Editing a nanobody against a NusG-like domain

The surface this nanobody covered, on a NusG-like N-terminal domain-containing protein from Mycoplasmatota, consisted of a largely hydrophobic helical face, a neighboring beta strand and a loop near the end of the chain. All structures and binding effects described here were computed, and none was measured in a laboratory.

Target sequence: MENEMKWYMVTTIRGKEEKVVESLKNRVVSESLEEVISEFKVAMVPHITPSGKFKERNMFPGYIFVKMVMTNEAWFIVSCWIIRSKNKTYTSF

Starting nanobody: QVQLVESGGGLVQAGDSLRLSCAASGRTSSNYLTGWFRQALGKEREFVAVISSSGSFTYYTDSVKGRFTISRDNAKNTVYLQMNSLKPEDTAVYYCARIDPYITPGGMITVEVAYWGQGTQVTVSS

Backbone model:
């Protein structure tokens, strides 16, 4: 078990990355796990269309980034969220 | 190799209880999850509950919280789903699953369902 805070890529269902981050953040707060799961990111970068409109593009579709200490609690919650995000399409690899 | 055998399904009345069992055989690793999923006729398979290999952590889908309890007996290598206050909406084939979280060399966390059981039917009449 590592005691160091590190960034991890976590798989999720493509197209729902921001929703997954929002729900995971809320669960971490409700479980009082902020000490071990501290940051959440979707790798969005700005993209300007030919018409000049601002849009954001996900550079890693199907993944989110979580900064955490690899404790059993953090491991379990993240694993549950991966399972939860894939619930209605069968759990797959 | 791991084999999972579910038992304990049946036909019951609304409000009744049932206890499902998932007996695992074969080699086990540390740091895995055992879960229950269910599939009603004409519907997609859905998550019900999961327990860590130590039994220290559990998680339930919202529709079963307070009614279902997942537990394990590691001496018997068996996971249980105690289903109380059953409703007709709980009617489904219940599958046991071994779920293996892992970290790739690049630091990616993912999960796989490594093994599925064959399923056990639960039918709840009103």
């Amino acid at each position: 078990m590592e005691n160091e805070m590190k960034w991890y890529m976590v798989t999720t269902i493509r197209g729902k990355e921001e929703k997954v981050v929002e729900s995971l953040k809320n669960r971490v707060v409700s479980e009082s796990l902020e000490e071990v799961i501290s940051e959440f990111k979707v790798a969005m970068v700005p993209h300007i269309t030919p018409s000049g409109k601002f849009k954001e593009r996900n550079m890693f579709p199907g993944y989110i980034f979580v900064k955490m200490v690899m404790t059993n609690e953090a491991w379990f919650i993240v694993s549950c969220w991966i399972i939860r995000s894939k619930n209605k399409t069968y759990t797959s690899f | 190799q791991v084999q999972l055998v579910e038992s304990g399904g049946g036909l019951v009345q609304a409000g009744d209880s049932l206890r499902l069992s998932c007996a695992a055989s074969g080699r086990t690793s540390s740091n895995y999850l055992t879960g229950w999923f269910r599939q009603a006729l004409g519907k997609e398979r859905e998550f019900v509950a999961v327990i860590s290999s130590s039994g220290s952590f559990t998680y339930y889908t919202d529709s079963v919280k307070g009614r279902f309890t997942i537990s394990r007996d590691n001496a018997k290598n068996t996971v249980y789903l105690q289903m109380n206050s059953l409703k007709p909406e709980d009617t489904a084939v219940y599958y046991c699953a071994r779920i293996d979280p892992y970290i790739t060399p690049g630091g990616m966390i993912t999960v796989e369902v490594a093994y599925w059981g064959q399923g056990t039917q639960v039918t709840v009449s009103s």

Each mutant was made from the best design so far, called the baseline, and compared with it. Nanobody residues were numbered sequentially, without an antibody numbering scheme.

Asn31→Tyr/Met108→Ile was predicted to be a better binder and became the baseline. In CDR1, Tyr31 rested against the target's Trp75, which asparagine had only grazed. In CDR3, Ile108 kept methionine's contacts with the target's Met9 and Tyr63 but gave up Thr11. The added aromatic packing plausibly helped, though neither edit was tried alone.

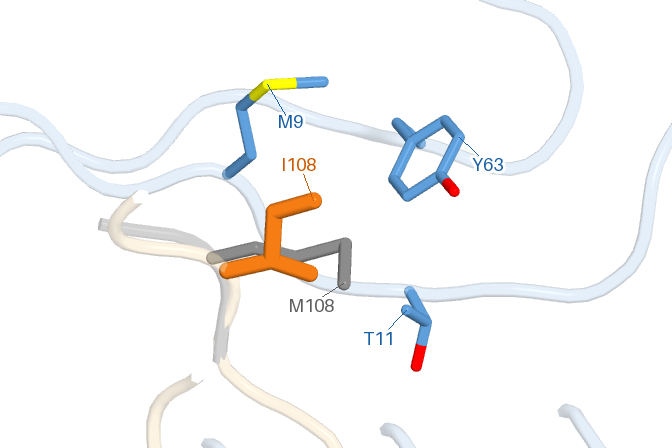
Met108→Ile beside Met9, Thr11 and Tyr63, with the old side chain gray, the new one orange and target residues blue. In every panel, a dashed line is a polar contact in that particular model; the description keeps to bonds found in a majority of the models.

Relative to the baseline, Phe57→Leu made the nanobody a poorer predicted binder. This CDR2 side chain still touched the target's Glu73 and Phe76, but traded Asn72 for Glu31. Leucine may have suited Phe76 less than another aromatic ring did, and the framework also lost contact with the target's Ile83 and Lys88.

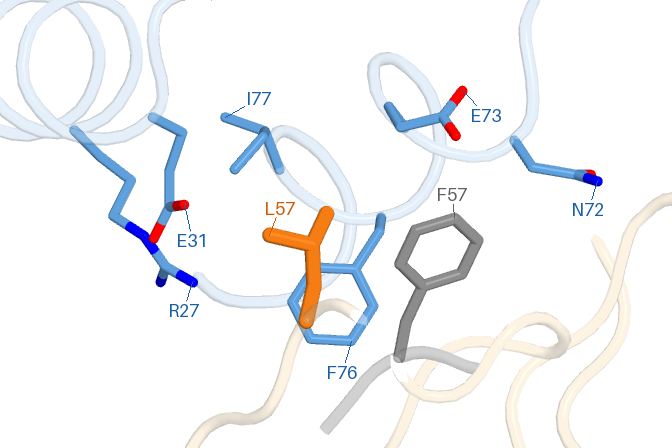
Phe57→Leu near the target's Glu31, Asn72, Glu73 and Phe76.

Given Gly107→Arg, the model expected greatly diminished binding. The CDR3 glycine had hydrogen-bonded, backbone to backbone, with the target's Met9. With arginine there was no reliable placement of the nanobody, so the cause could not be read from contacts.

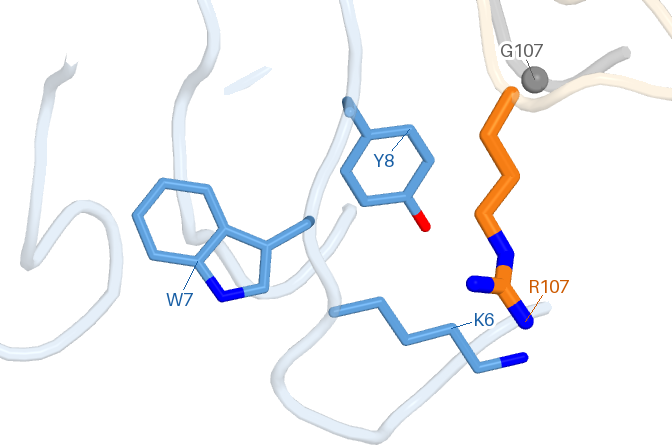
Gly107→Arg near the target's Lys6, Trp7 and Tyr8.

Ile108→Tyr was probably a far worse binder. Isoleucine had lain against the target's Met9 and Tyr63, whereas the mutant gave no trustworthy complex. A spot that accepted aliphatic side chains may have lacked room for a rigid ring.

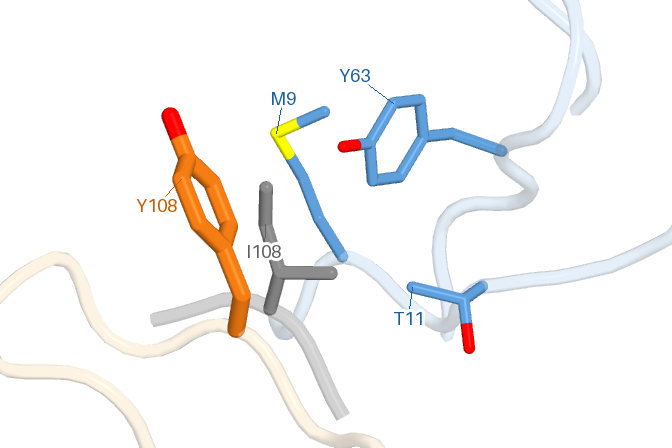
Ile108→Tyr beside the target's Met9, Thr11 and Tyr63.

Against the baseline, Phe57→Leu/Pro101→Val/Ile108→Val lowered predicted binding. Leu57 lost the target's Glu73, and Val101 in CDR3 kept Trp75 but lost Ser79. Val108 retained isoleucine's partners. Since Leu57 had already fared worse alone, neither valine could be singled out for blame.

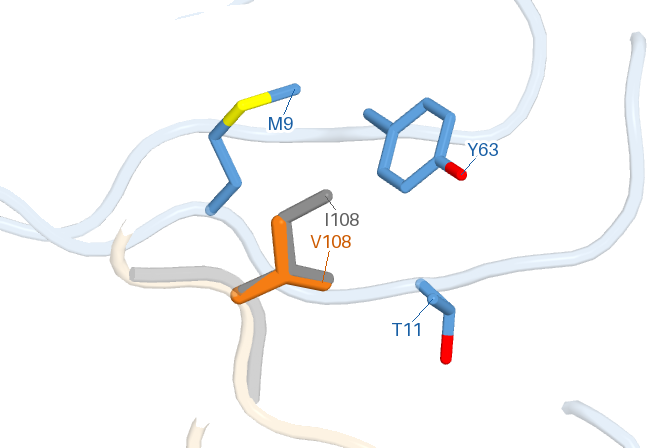
Ile108→Val beside the target's Met9, Thr11 and Tyr63.

With Phe57→Leu/Gly107→Arg, binding was expected to fall sharply. Leu57 again swapped the target's Asn72 for Glu31. Arg107 preserved the backbone bond to Met9 and touched Tyr8, but brought its positive charge close to the target's Lys6, a likely source of repulsion. The nanobody's Tyr31 and Ile103 also came away from Trp75.

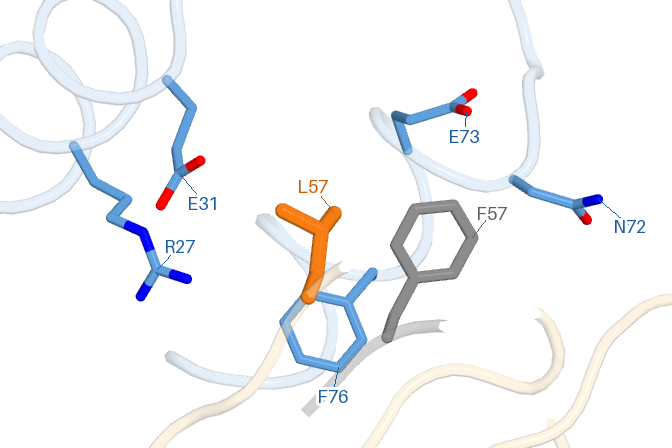
Phe57→Leu near the target's Glu31, Asn72, Glu73 and Phe76.

Leu33→Ile/Gly107→Ile/Ile109→Leu came out as a much worse predicted binder. Leu33 in CDR1 had touched the target's Phe76, while Gly107 and Ile109 had paired with its strand. No dependable arrangement emerged for the mutant. Another loss of Gly107 was suspicious, but the edits could not be separated.

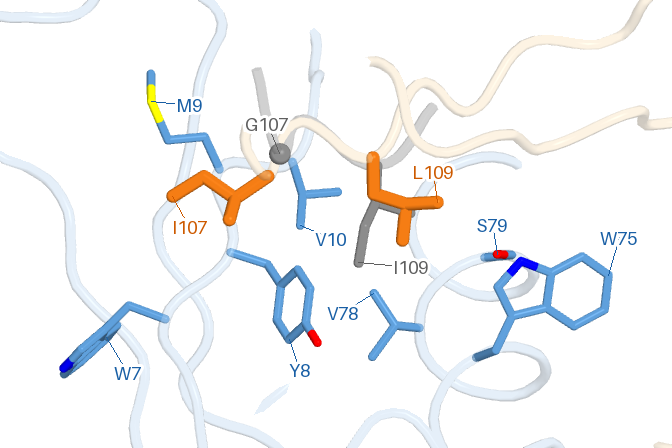
Ile109→Leu and Gly107→Ile near the target's Tyr8, Met9, Val10 and Val78.

Compared with the baseline, Ile51→Leu made a far poorer binder in the model. The CDR2 isoleucine had hardly reached the target's Phe76, and leucine made no lasting contact. The effect was presumably indirect, through the nanobody's own packing: its Tyr31 moved off Trp75, its Leu33 off Phe76 and its Phe37 off Ile83.

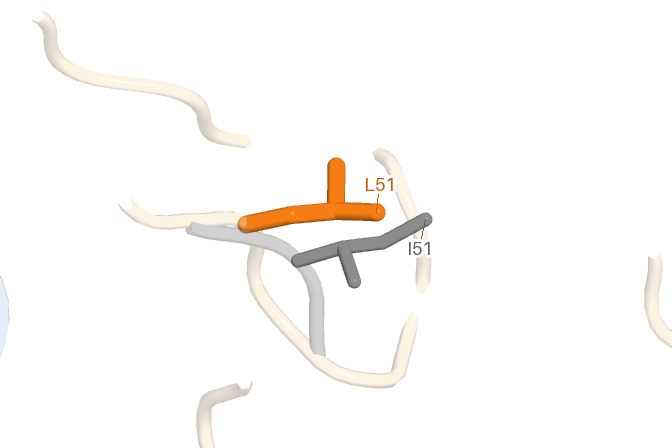
Ile51→Leu, with no target residue near enough to draw.

Given Phe57→Ser/Pro101→Arg/Ile109→Leu, the model expected improved binding, and this mutant became the baseline. Ser57 touched only the target's Phe76. Arg101 lost Ser79 but kept Trp75, reached Met70 and hydrogen-bonded to Asn72, a fitting role for a long side chain with a polar tip. Leu109 maintained the strand pairing, exchanging Tyr8 for Met70 and Trp75. The gain belonged to the combination.

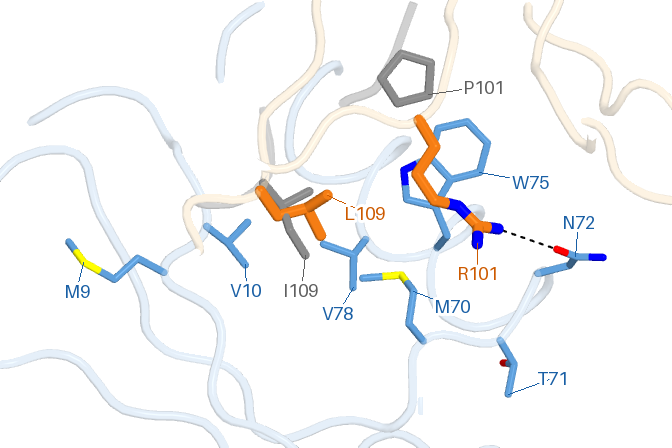
Ile109→Leu and Pro101→Arg near the target's Val10, Met70, Asn72 and Trp75.

Tyr31→Lys/Tyr59→Val/Thr110→Glu was likely a far worse binder. Lys31 kept the target's Trp75 but lost Asn72. In CDR2, the short Val59 no longer reached Trp81 or Arg84, and in CDR3, Glu110 lacked threonine's hydrogen bond to the target's Thr11. The whole nanobody shifted, perhaps because several anchors weakened together.

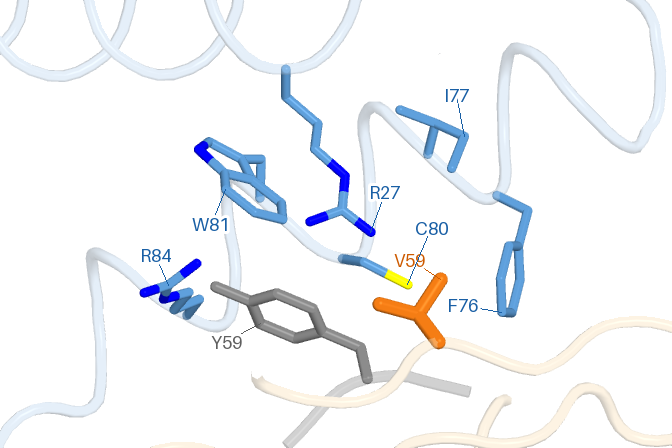
Tyr59→Val near the target's Phe76, Cys80, Trp81 and Arg84.

Relative to the baseline, Tyr32→Trp/Leu33→Phe made predicted binding much poorer. Tyr32 had only brushed the target's Trp75, while Leu33 had sat against Trp75 and Phe76. The mutant could not be placed with confidence, possibly because larger rings crowded CDR1 against the helix.

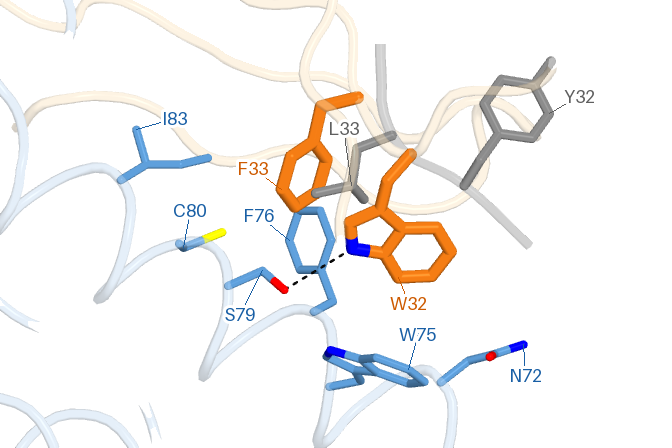
Leu33→Phe and Tyr32→Trp near the target's Trp75, Phe76 and Ser79.

For Leu109→Gly, the model expected severely reduced binding. The backbone bonds to the target's Met9 and Thr11 survived, but the packing against Val10, Met70, Trp75 and Val78 vanished. Strand pairing apparently was not enough without a side chain filling the hydrophobic pocket between strand and helix.

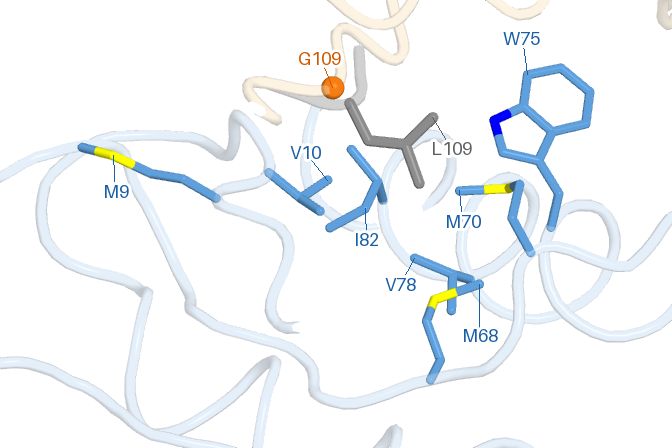
Leu109→Gly near the target's Val10, Met70, Trp75 and Val78.

Leu109→Ile was probably a better binder and became the baseline. The restored isoleucine kept the backbone bonds and the packing on the target's Val10, Met70 and Val78, and it traded Trp75 for Tyr8 and Met68. Its beta-branched shape favors strands and may have fitted the pocket more closely. This suggested that the earlier triple edit had gained despite Leu109.

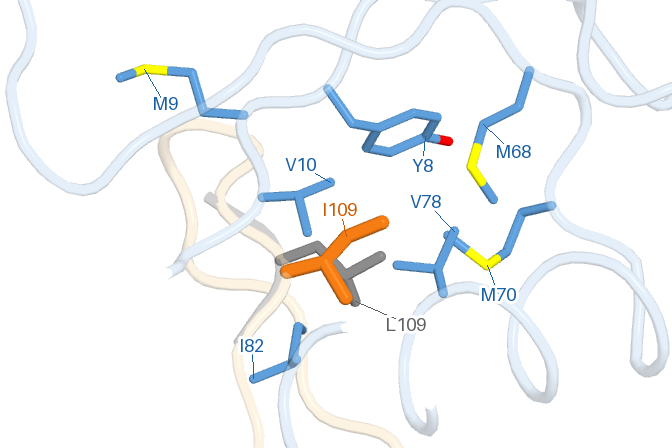
Leu109→Ile near the target's Tyr8, Val10, Met68, Met70 and Val78.

Against this baseline, Arg101→Pro made a far poorer predicted binder. Proline still touched the target's Trp75 but could not donate a hydrogen bond to Asn72, and the nanobody's Tyr31 lost Asn72 too. This reversal pointed to Arg101 as an important part of the triple edit's gain.

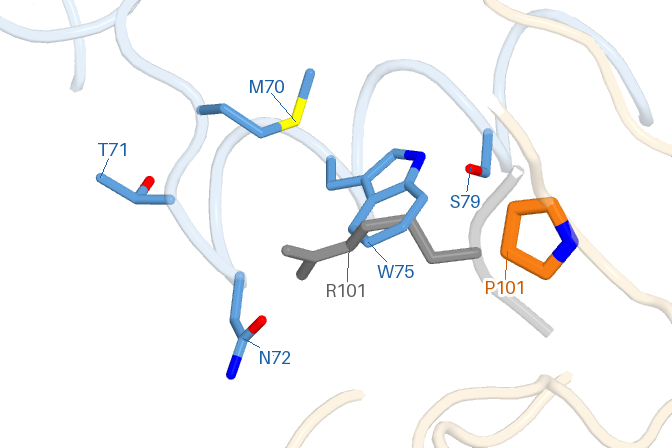
Arg101→Pro near the target's Met70, Asn72 and Trp75.

Given Arg101→Lys/Gly107→Glu/Thr110→Ala, binding was expected to drop steeply. The original residues had hydrogen-bonded to the target's Asn72, Met9 and Thr11, respectively. The mutant yielded no credible complex, leaving open whether lysine alone could have stood in for arginine.

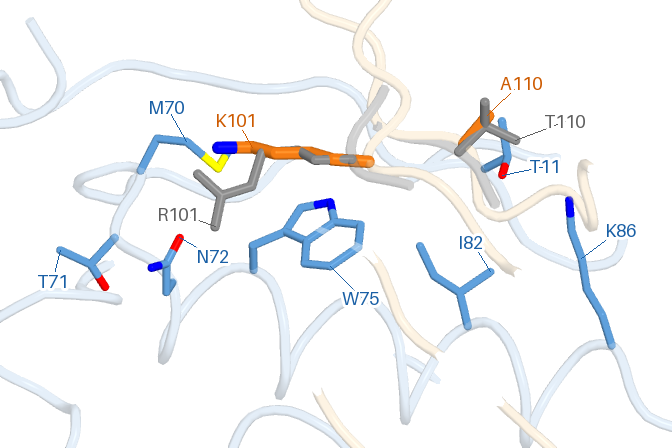
Arg101→Lys and Thr110→Ala near the target's Thr11, Asn72 and Trp75.

Ser57→Leu was predicted to be a worse binder. Leucine added the target's Glu73 to serine's contact with Phe76, but the nanobody's Arg101 lost its bond to Asn72 and its Tyr31 left Trp75. Leucine had now trailed both phenylalanine and serine, so size alone did not explain this position.

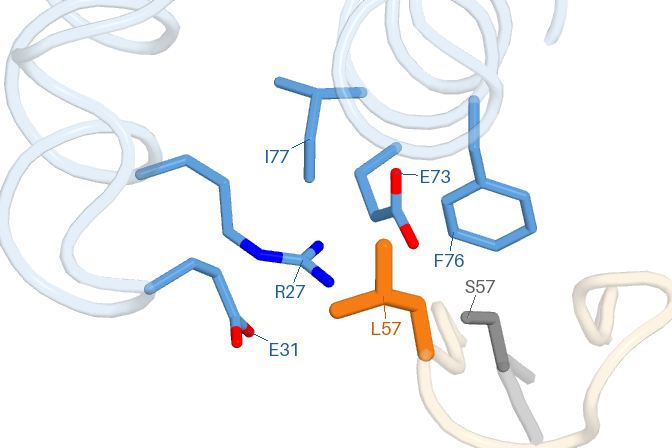
Ser57→Leu near the target's Glu31, Glu73 and Phe76.

Relative to the baseline, Arg101→Pro/Gly107→Arg weakened predicted binding. Pro101 again gave up the bond to the target's Asn72. Arg107 kept the Met9 pairing, touched Tyr8 and hydrogen-bonded to the Trp7 backbone, though it still lay near the like-charged Lys6. The loss was milder than with Pro101 alone, for reasons the contacts did not settle.

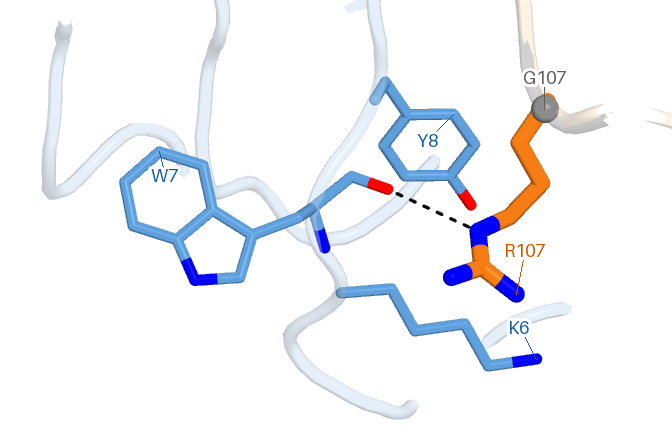
Gly107→Arg near the target's Lys6, Trp7 and Tyr8.

With Tyr59→Trp/Asp100→Tyr, the model expected much weaker binding. Trp59 touched the target's Phe76, Cys80 and Trp81 but lacked tyrosine's hydrogen bond to Arg84. In CDR3, Asp100 had scarcely met Trp75, and Tyr100 found no steady partner. The bond from Arg101 to Asn72 also disappeared, and either edit could have been responsible.

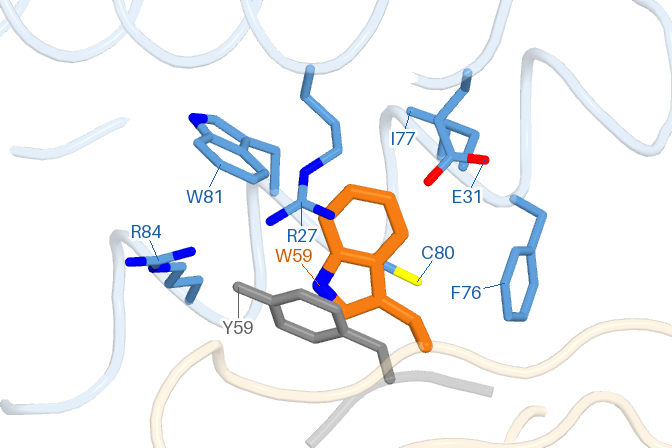
Tyr59→Trp near the target's Phe76, Cys80, Trp81 and Arg84.

The best design overall carried Asn31→Tyr/Phe57→Ser/Pro101→Arg/Met108→Ile. It was predicted to bind far better than the start, with a confidently modelled interface.

Final nanobody: QVQLVESGGGLVQAGDSLRLSCAASGRTSSYYLTGWFRQALGKEREFVAVISSSGSSTYYTDSVKGRFTISRDNAKNTVYLQMNSLKPEDTAVYYCARIDRYITPGGIITVEVAYWGQGTQVTVSS

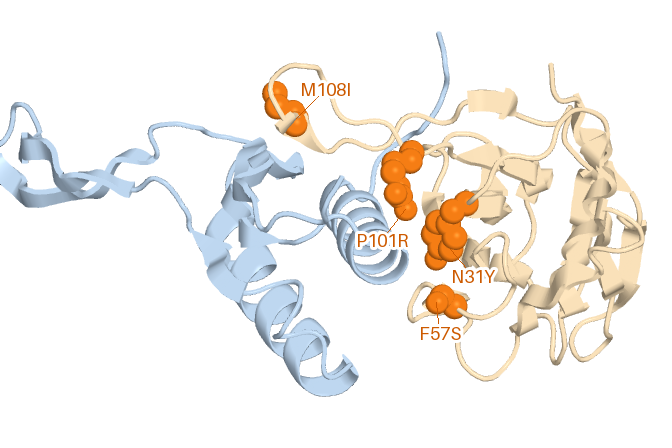
The whole final complex, with the target pale blue, the nanobody pale orange and side chains that differ from the start as orange spheres.

Along the target's strand, the predictions favored a CDR3 that paired its backbone with Met9 and Thr11. That meant glycine at 107, a medium aliphatic side chain at 108, threonine at 110 to hydrogen-bond with Thr11, and above all isoleucine at 109 to fill the pocket around Val10, Met68, Met70 and Val78.

On the helical face, they favored side chains combining packing with polar contacts: Arg101 and Tyr31 at the target's Asn72 and Trp75, and Tyr59 at Cys80, Trp81 and Arg84. The nanobody's Leu33, Val50 and small Ser57 covered Phe76, its Phe47 and Val111 covered Ile83, and its Phe37, Val113 and Trp116 met Tyr90. Support was firmest at 101 and 109, where single edits isolated the effect.

The predictions argued against emptying the pocket at 109, returning to proline at 101, placing tyrosine at 108 or leucine at 57, and replacing Gly107. They also favored leaving Ile51 alone, although it hardly touched the target.